The target was a bacterial four-helix bundle protein.

Target sequence: MYKDIKERTFEFGVRVVKMSEQLPNSKAGKVLGNQVLRSGTSIGANVEEAVAAFSTEDYIFKMNTALKEARETHFWLRLIKASELLKPSRLEAIINEAEEIKKILGAIVSKVKASQKSKIRSKKDIG

Starting minibinder sequence: EVEIDDDIFRFLKHSPDYLIVLLRESKSKEEREELYQIMEVLKRKGYFSEEFEKEFIEVYEAQ

Backbone model:
């Protein structure tokens, strides 16, 4: 079944919440857990704002904000893995998903920016 | 009749809600009809949910 970015980023947020609960109760676990929890759940929150936008400019702004949060989240997850705060094998899937979300959001922002000149409207003048 | 660029199709399947943003932003009946035709093409290709279609139609008819 097809999943759009709104659904995908919401589900990713759930995975971040669950993963953050597994981090150790150490200083590093608490600090990095707080960082990744905030950034990882913010991705979907910004996508939700984007889909409610009344203008393409606001849509791009919110999607670009989500992209920034996805990049930050990808970094925190890699840091958590490299620091072995959880078993590295437990983090591979969520890191891969963060990378995919980052790529998708980047493509959305890039394509919408490129299409502002010609708009997403049809090629009605073809023919 | 509307043809849609393959690159536009690829990103719309990731965020079909952008069509609704364009609908809210639209300034003419002609723009809204064009967006409706794009929605119909995506529907034929199976690229969005029943919930999305319902929301699109509601916004379209409120114009």
């Amino acid at each position: 079944m097809y999943k759009d970015i709104k659904e995908r980023t919401f589900e990713f947020g759930v995975r971040v919440v669950k993963m953050s609960e597994q981090l150790p109760n150490s200083k590093a676990g608490k600090v990095l857990g707080n960082q990744v929890l905030r950034s990882g759940t913010s991705i979907g929150a910004n996508v939700e704002e984007a889909v409610a936008a009344f203008s393409t400019e606001d849509y791009i702004f919110k999607m670009n904000t989500a992209l920034k949060e996805a990049r930050e989240t990808h970094f925190w997850l890699r840091l958590i893995k490299a620091s072995e705060l959880l078993k590295p094998s437990r983090l591979e899937a969520i890191i891969n998903e963060a990378e995919e979300i980052k790529k998708i959001l980047g493509a959305i922002v890039s394509k919408v920016k490129a299409s502002q000149k010609s708009k997403i409207r049809s090629k009605k003048d073809i023919g | 009749e509307v043809e849609i660029d393959d690159d536009i199709f690829r990103f719309l399947k990731h965020s079909p809600d952008y069509l609704i943003v364009l609908l809210r932003e639209s300034k003419s009946k002609e723009e809204r009809e064009e967006l409706y035709q794009i929605m119909e093409v995506l529907k034929r290709k199976g690229y969005f949910s029943e919930e999305f279609e319902k929301e699109f139609i509601e916004v379209y008819e409120a114009q």

All structures and binding effects here were computed, and would take experiments to confirm.

The first mutant was I8→T/D17→M. In the binder's first helix, I8 rested against target I120. In the second, D17 touched target V51 and formed a salt bridge with K6, close to the negatively charged D4. In this model, the pair appeared to leave the binder worse at binding. No reliable pose emerged, so neither replacement could be singled out, and the starting design remained the incumbent.

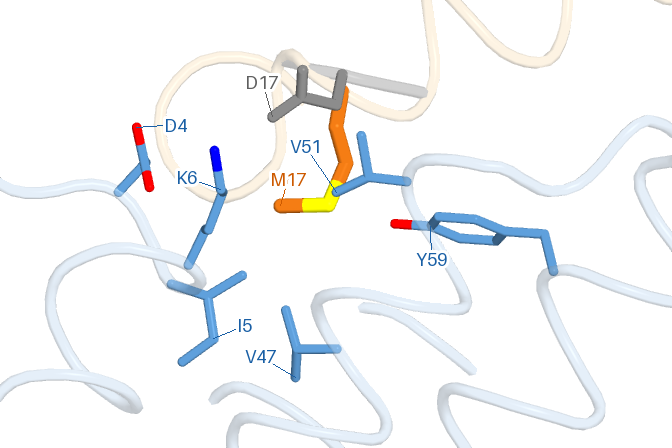
D17→M near target D4, K6 and V51, with the old side chain gray, the new one orange and target residues blue. The close-ups each come from a single predicted structure, whose polar contacts are dashed; the description keeps to bonds found in a majority of the models.

Next came D17→L/R24→P. Binder R24, also in helix 2, hydrogen-bonded to the backbone of target V51 and A53 and lay against A52 and F54. Carrying both replacements, the binder was predicted to attach far less firmly. Its placement was uncertain, but proline may have distorted the helix as well as removing those bonds.

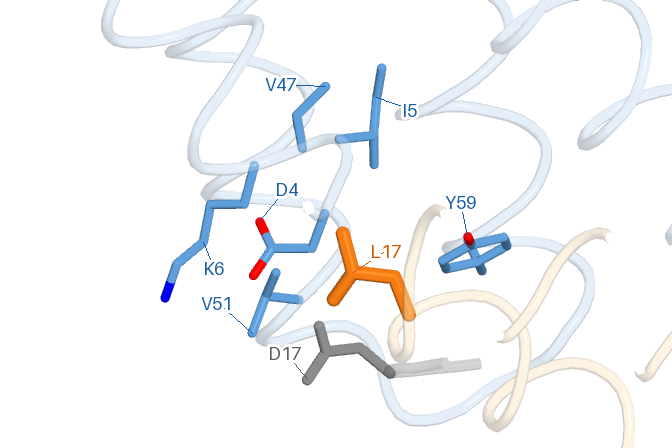
D17→L beside target D4, K6 and V51.

K13→A/R24→K changed that arginine along with binder K13, which packed against target Y2 and shared a backbone hydrogen bond with it. The prediction: likely a poorer binder than the incumbent. No dependable complex was obtained. Lysine keeps the charge, but perhaps could not reproduce arginine's hydrogen bonding.

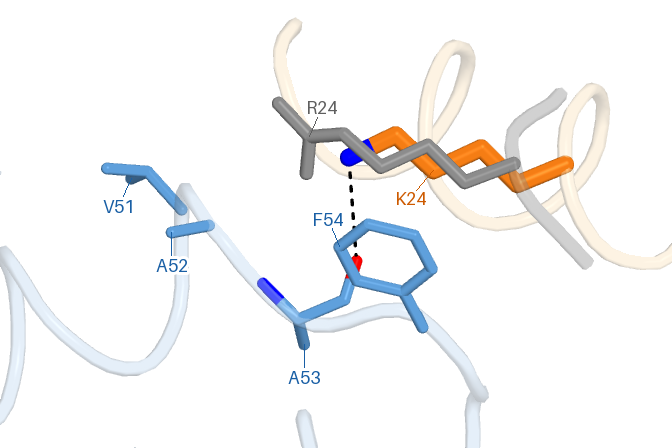
R24→K beside target V51 through F54.

D17→F/R24→V put hydrophobic side chains in place of those pairing with target K6 and the backbone of V51 and A53. Put simply, the modelled binder stuck less tightly. Lost polar contacts were a plausible cause, though there was no trustworthy pose to check.

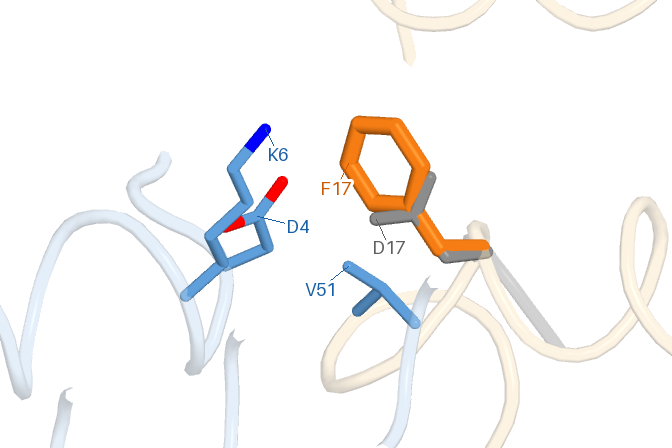
D17→F near target D4, K6 and V51.

R24→M changed only the arginine that held target V51 through F54. Against the incumbent, it was predicted to make a far poorer binder. The mutant could not be placed confidently, suggesting that a long, greasy side chain was no substitute for arginine's hydrogen bond donors.

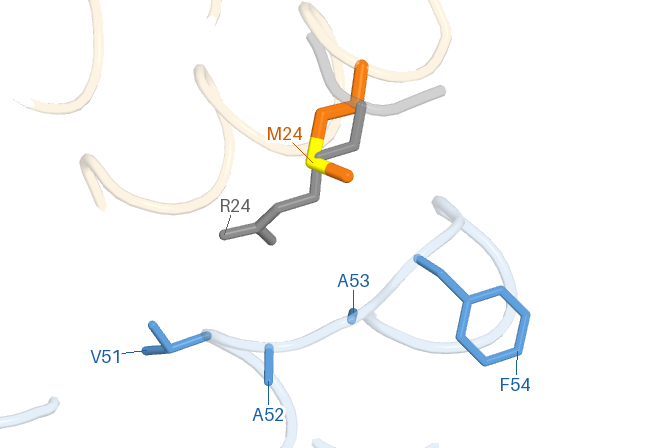
R24→M alongside target V51 through F54.

D5→K/K13→R altered a binder loop residue that grazed target K123, and the lysine on target Y2. In the model, binding appeared no better or worse. R13 still met Y2, while K5 found no steady partner. Binder H14 lost its backbone hydrogen bond to Y2, and P16 its contact with target D4, at little apparent net cost. The incumbent stayed.

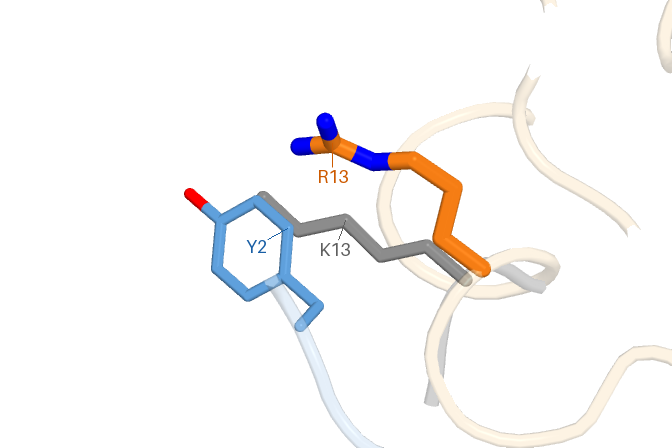
K13→R next to target Y2.

I8→L reshaped the side chain resting on target I120. With it, the binder was expected to attach about as firmly. Leucine only brushed target K111, so the I120 contact seemed dispensable. The replacement was not kept.

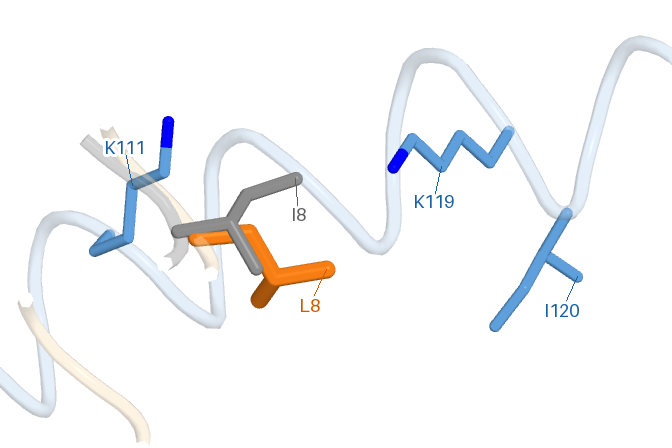
I8→L with target K111, K119 and I120.

F11→V shrank a helix 1 residue lying against target K111, V112 and I120. The computed verdict: likely a far better binder than the incumbent. Valine kept K111 and V112 and exchanged I120 for I108. Binder I8 gained target S115, and R10 met target K111 despite their like charges, although some contacts with target Y2 disappeared. The smaller side chain probably let the helix seat more snugly. This mutant became the incumbent.

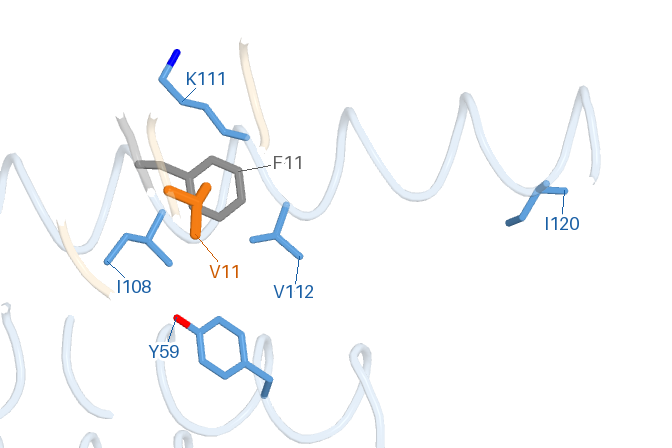
F11→V among target I108, K111, V112 and I120.

D7→W replaced the helix 1 aspartate that packed against target K111 and formed a salt bridge with it. In short, the binder was predicted to stick less tightly. Tryptophan touched target K111 and S115, while binder I8 lost S115. The new packing apparently did not repay the lost charge pair.

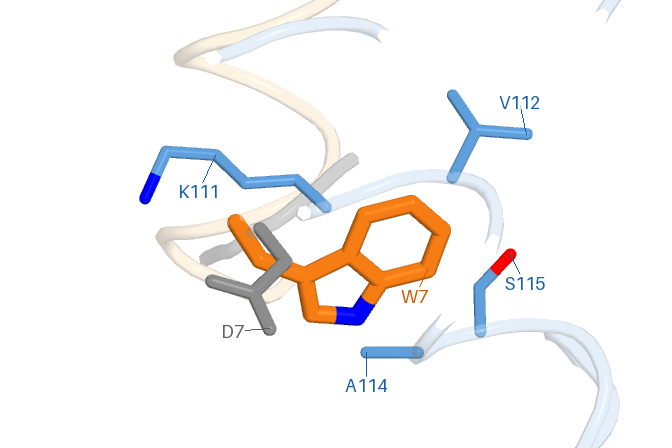
D7→W near target K111 and S115.

In E25→V/Y47→R, the old helix 2 glutamate had touched target S55 and T56, hydrogen-bonding to both the side chain and backbone of T56. The loop tyrosine had leaned on target Y2. Compared with the incumbent, predicted binding was far poorer. No clear pose resulted. Valine cannot make those hydrogen bonds, but either replacement could have been responsible.

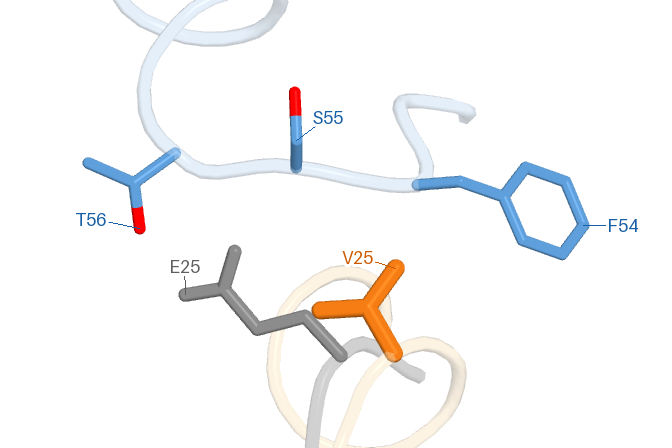
E25→V, laid onto the earlier design's pose, with target F54, S55 and T56.

V11→M/Y18→F changed the valine against target I108, K111 and V112, and a helix 2 tyrosine that packed against target T56, Y59 and V112 and hydrogen-bonded to T56. In this model, the pair appeared to leave binding far worse. Both new residues kept their packing partners, but the hydrogen bond vanished, as did binder R10's packing on target K111 and Y47's on target Y2. The missing hydroxyl, methionine's bulk or both may have mattered.

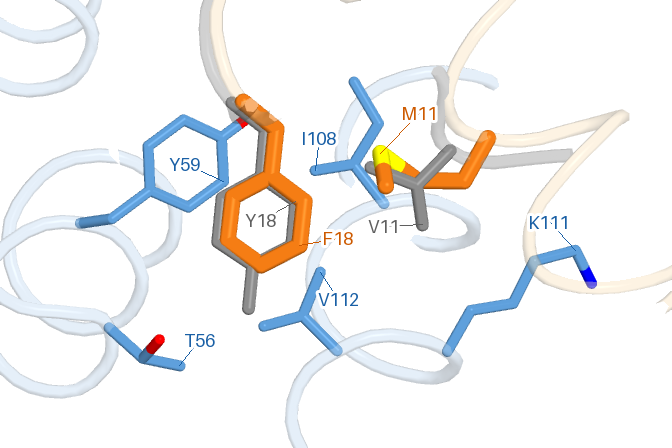
Y18→F and V11→M with target T56, Y59, I108, K111 and V112.

V21→M lengthened a helix 2 residue nestled among target V51, A53, S55 and Y59. Carrying it, the binder was expected to attach less firmly. Methionine traded V51 for T56, and binder Y18 lost its hold on that threonine. Despite new contacts elsewhere, the longer side chain seemed to crowd out a useful neighbor.

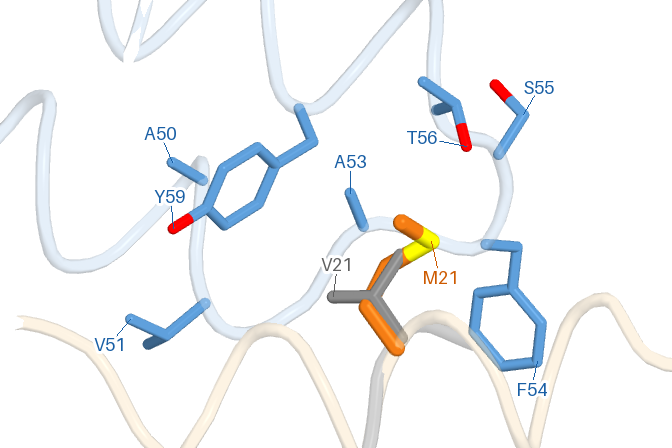
V21→M among target V51, A53, S55, T56 and Y59.

D5→L/S15→R involved two binder loop residues: D5 had no steady partner, while S15 hydrogen-bonded to target Y59. The prediction: likely a far poorer binder than the incumbent. The complex was left uncertain, but arginine may have been too large for the serine's space.

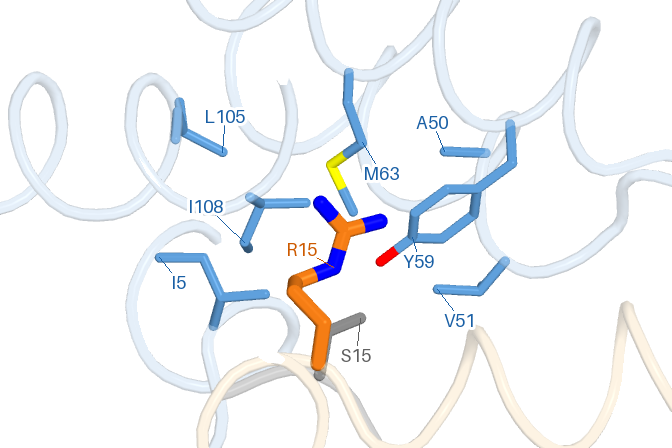
S15→R, laid onto the earlier design's pose, near target I5, Y59, M63 and I108.

D17→G/F52→N removed the aspartate beside target D4, K6 and V51, and a helix 4 phenylalanine with no lasting target contact. Put simply, the modelled binder stuck more tightly. G17 just grazed V51 and N52 just grazed D4. Binder K13 and H14 now packed against target Y2, though K13 lost a backbone hydrogen bond to it. Relief of repulsion from D4 might have outweighed the lost salt bridge, but neither replacement was tested alone. Both were carried forward.

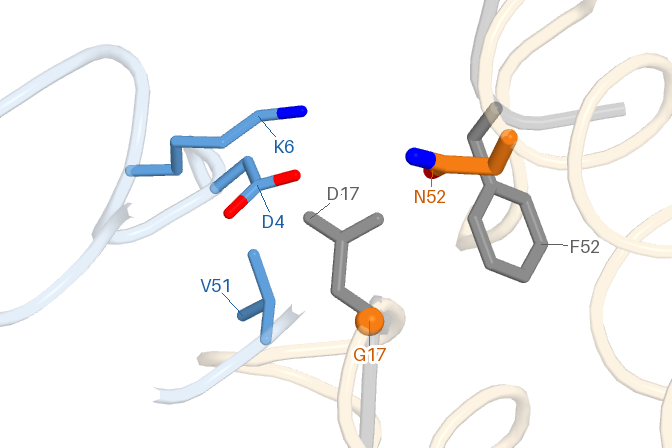
D17→G and F52→N with target D4, K6 and V51.

R10→A/R24→V removed two arginines, one against the positively charged target K111, the other holding target V51 through F54. Against the new incumbent, predicted binding was about unchanged. A10 still touched K111, and V24 kept only F54. Reduced repulsion at position 10 may have offset the lost hydrogen bonds. Neither replacement was kept.

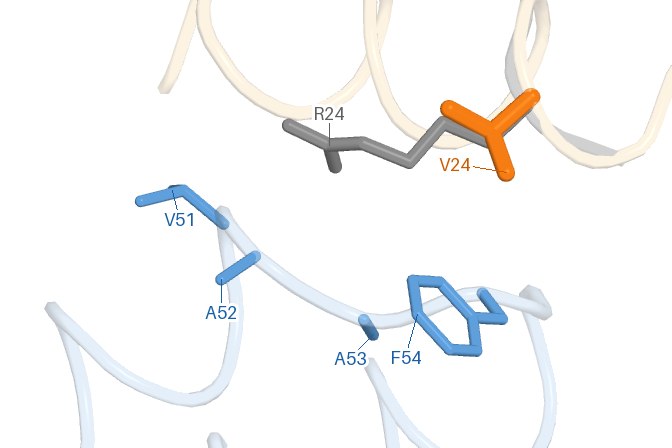
R24→V beside target V51 through F54.

F9→L/V21→S changed a helix 1 residue with no steady target contact, and the valine among target V51, A53, S55 and Y59. In the model, the mutant appeared far worse at binding. L9 remained unengaged. Serine hydrogen-bonded to the backbone of target A50, V51 and A53 but packed only against A53, while binder Y18 lost target T56 and H14 lost target Y2. The new polar bonds probably could not replace valine's hydrophobic fit.

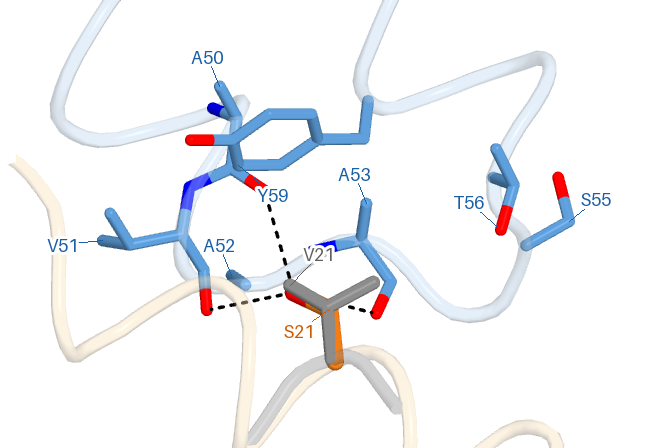
V21→S among target A50, V51, A53, S55 and Y59.

F9→I/K13→F varied that same unengaged position and the lysine against target Y2. With these replacements, the binder was expected to attach with similar firmness. F13 preserved the Y2 packing, and I9 found no partner. Binder D5 gained a hydrogen bond to target S115 as D7 lost its salt bridge to target K111, perhaps an even trade. The incumbent stood.

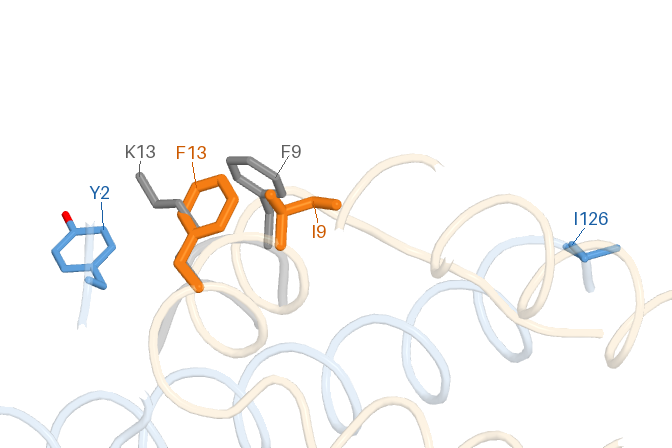
K13→F and F9→I with target Y2 and I126.

R10→F/I38→M replaced the arginine against target K111 and a helix 3 isoleucine touching target I120. The computed verdict: likely a better binder than the incumbent. F10 lay against target A107 and K111, M38 made no steady contact, and binder V11 let go of K111. Swapping a repelling charge for an aromatic surface plausibly helped, although the two replacements were not separated. This mutant became the incumbent.

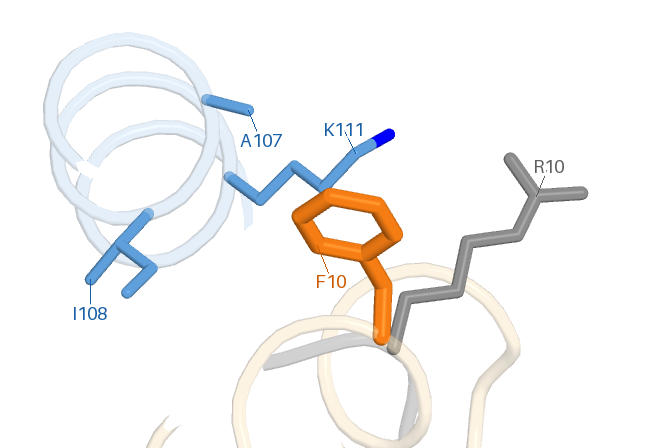
R10→F near target A107, I108 and K111.

R24→N shortened the residue bonded to the backbone of target V51 and A53. Against the incumbent, it was predicted to leave a poorer binder. Asparagine touched only target F54, presumably too short to reach that backbone, and a regained backbone hydrogen bond between binder K13 and target Y2 did not compensate.

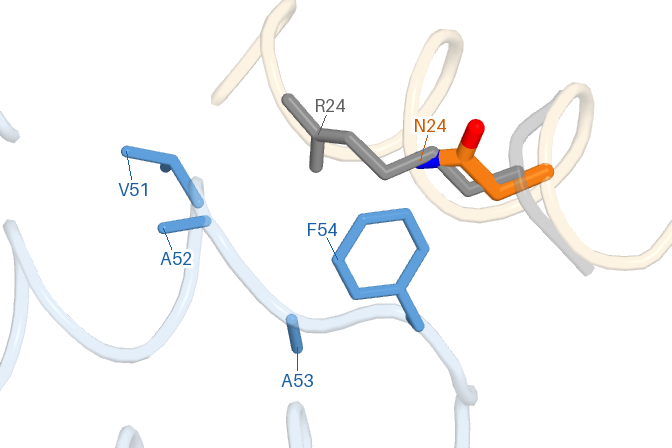
R24→N alongside target V51 through F54.

The best design overall carried R10→F/F11→V/D17→G/I38→M/F52→N and was predicted to bind far better than the start, with a confidently modelled interface.

Final sequence: EVEIDDDIFFVLKHSPGYLIVLLRESKSKEEREELYQMMEVLKRKGYFSEENEKEFIEVYEAQ

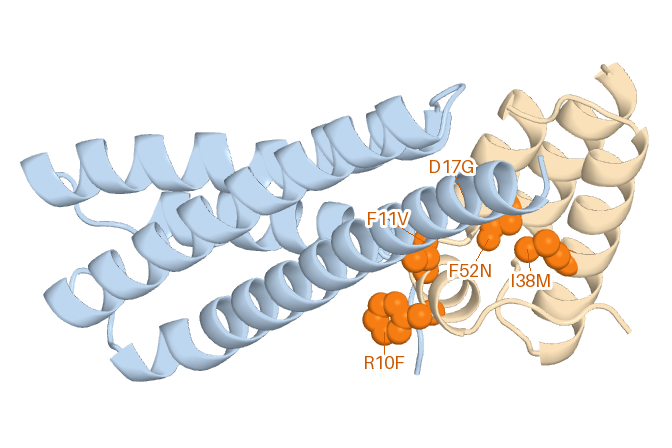
The whole final complex, with the target pale blue, the binder pale orange and side chains that differ from the start as orange spheres.

So what did this target want? In the binder's first helix, the predictions favored a compact valine at 11 against target I108 and V112, and an acidic residue at 7 to pair with target K111. Paired replacements also pointed to an uncharged aromatic at 10, and to glycine at 17 in helix 2. Along that helix, the predictions favored tyrosine at 18 and glutamate at 25 for hydrogen bonds to target T56, valine at 21 for a close hydrophobic fit, and arginine at 24 to reach the target backbone. Serine at 15 suited target Y59, although the evidence at 15, 18 and 25 also came from double mutants. Binder positions 5, 8, 9 and 13 tolerated some variation.

The predictions argued against bulk at binder positions 11, 15 and 21, a small polar residue at 21, proline within helix 2, and giving up the hydrogen bonds to target V51, A53 and T56. More tentatively, they disfavored like charges facing target D4 and K111.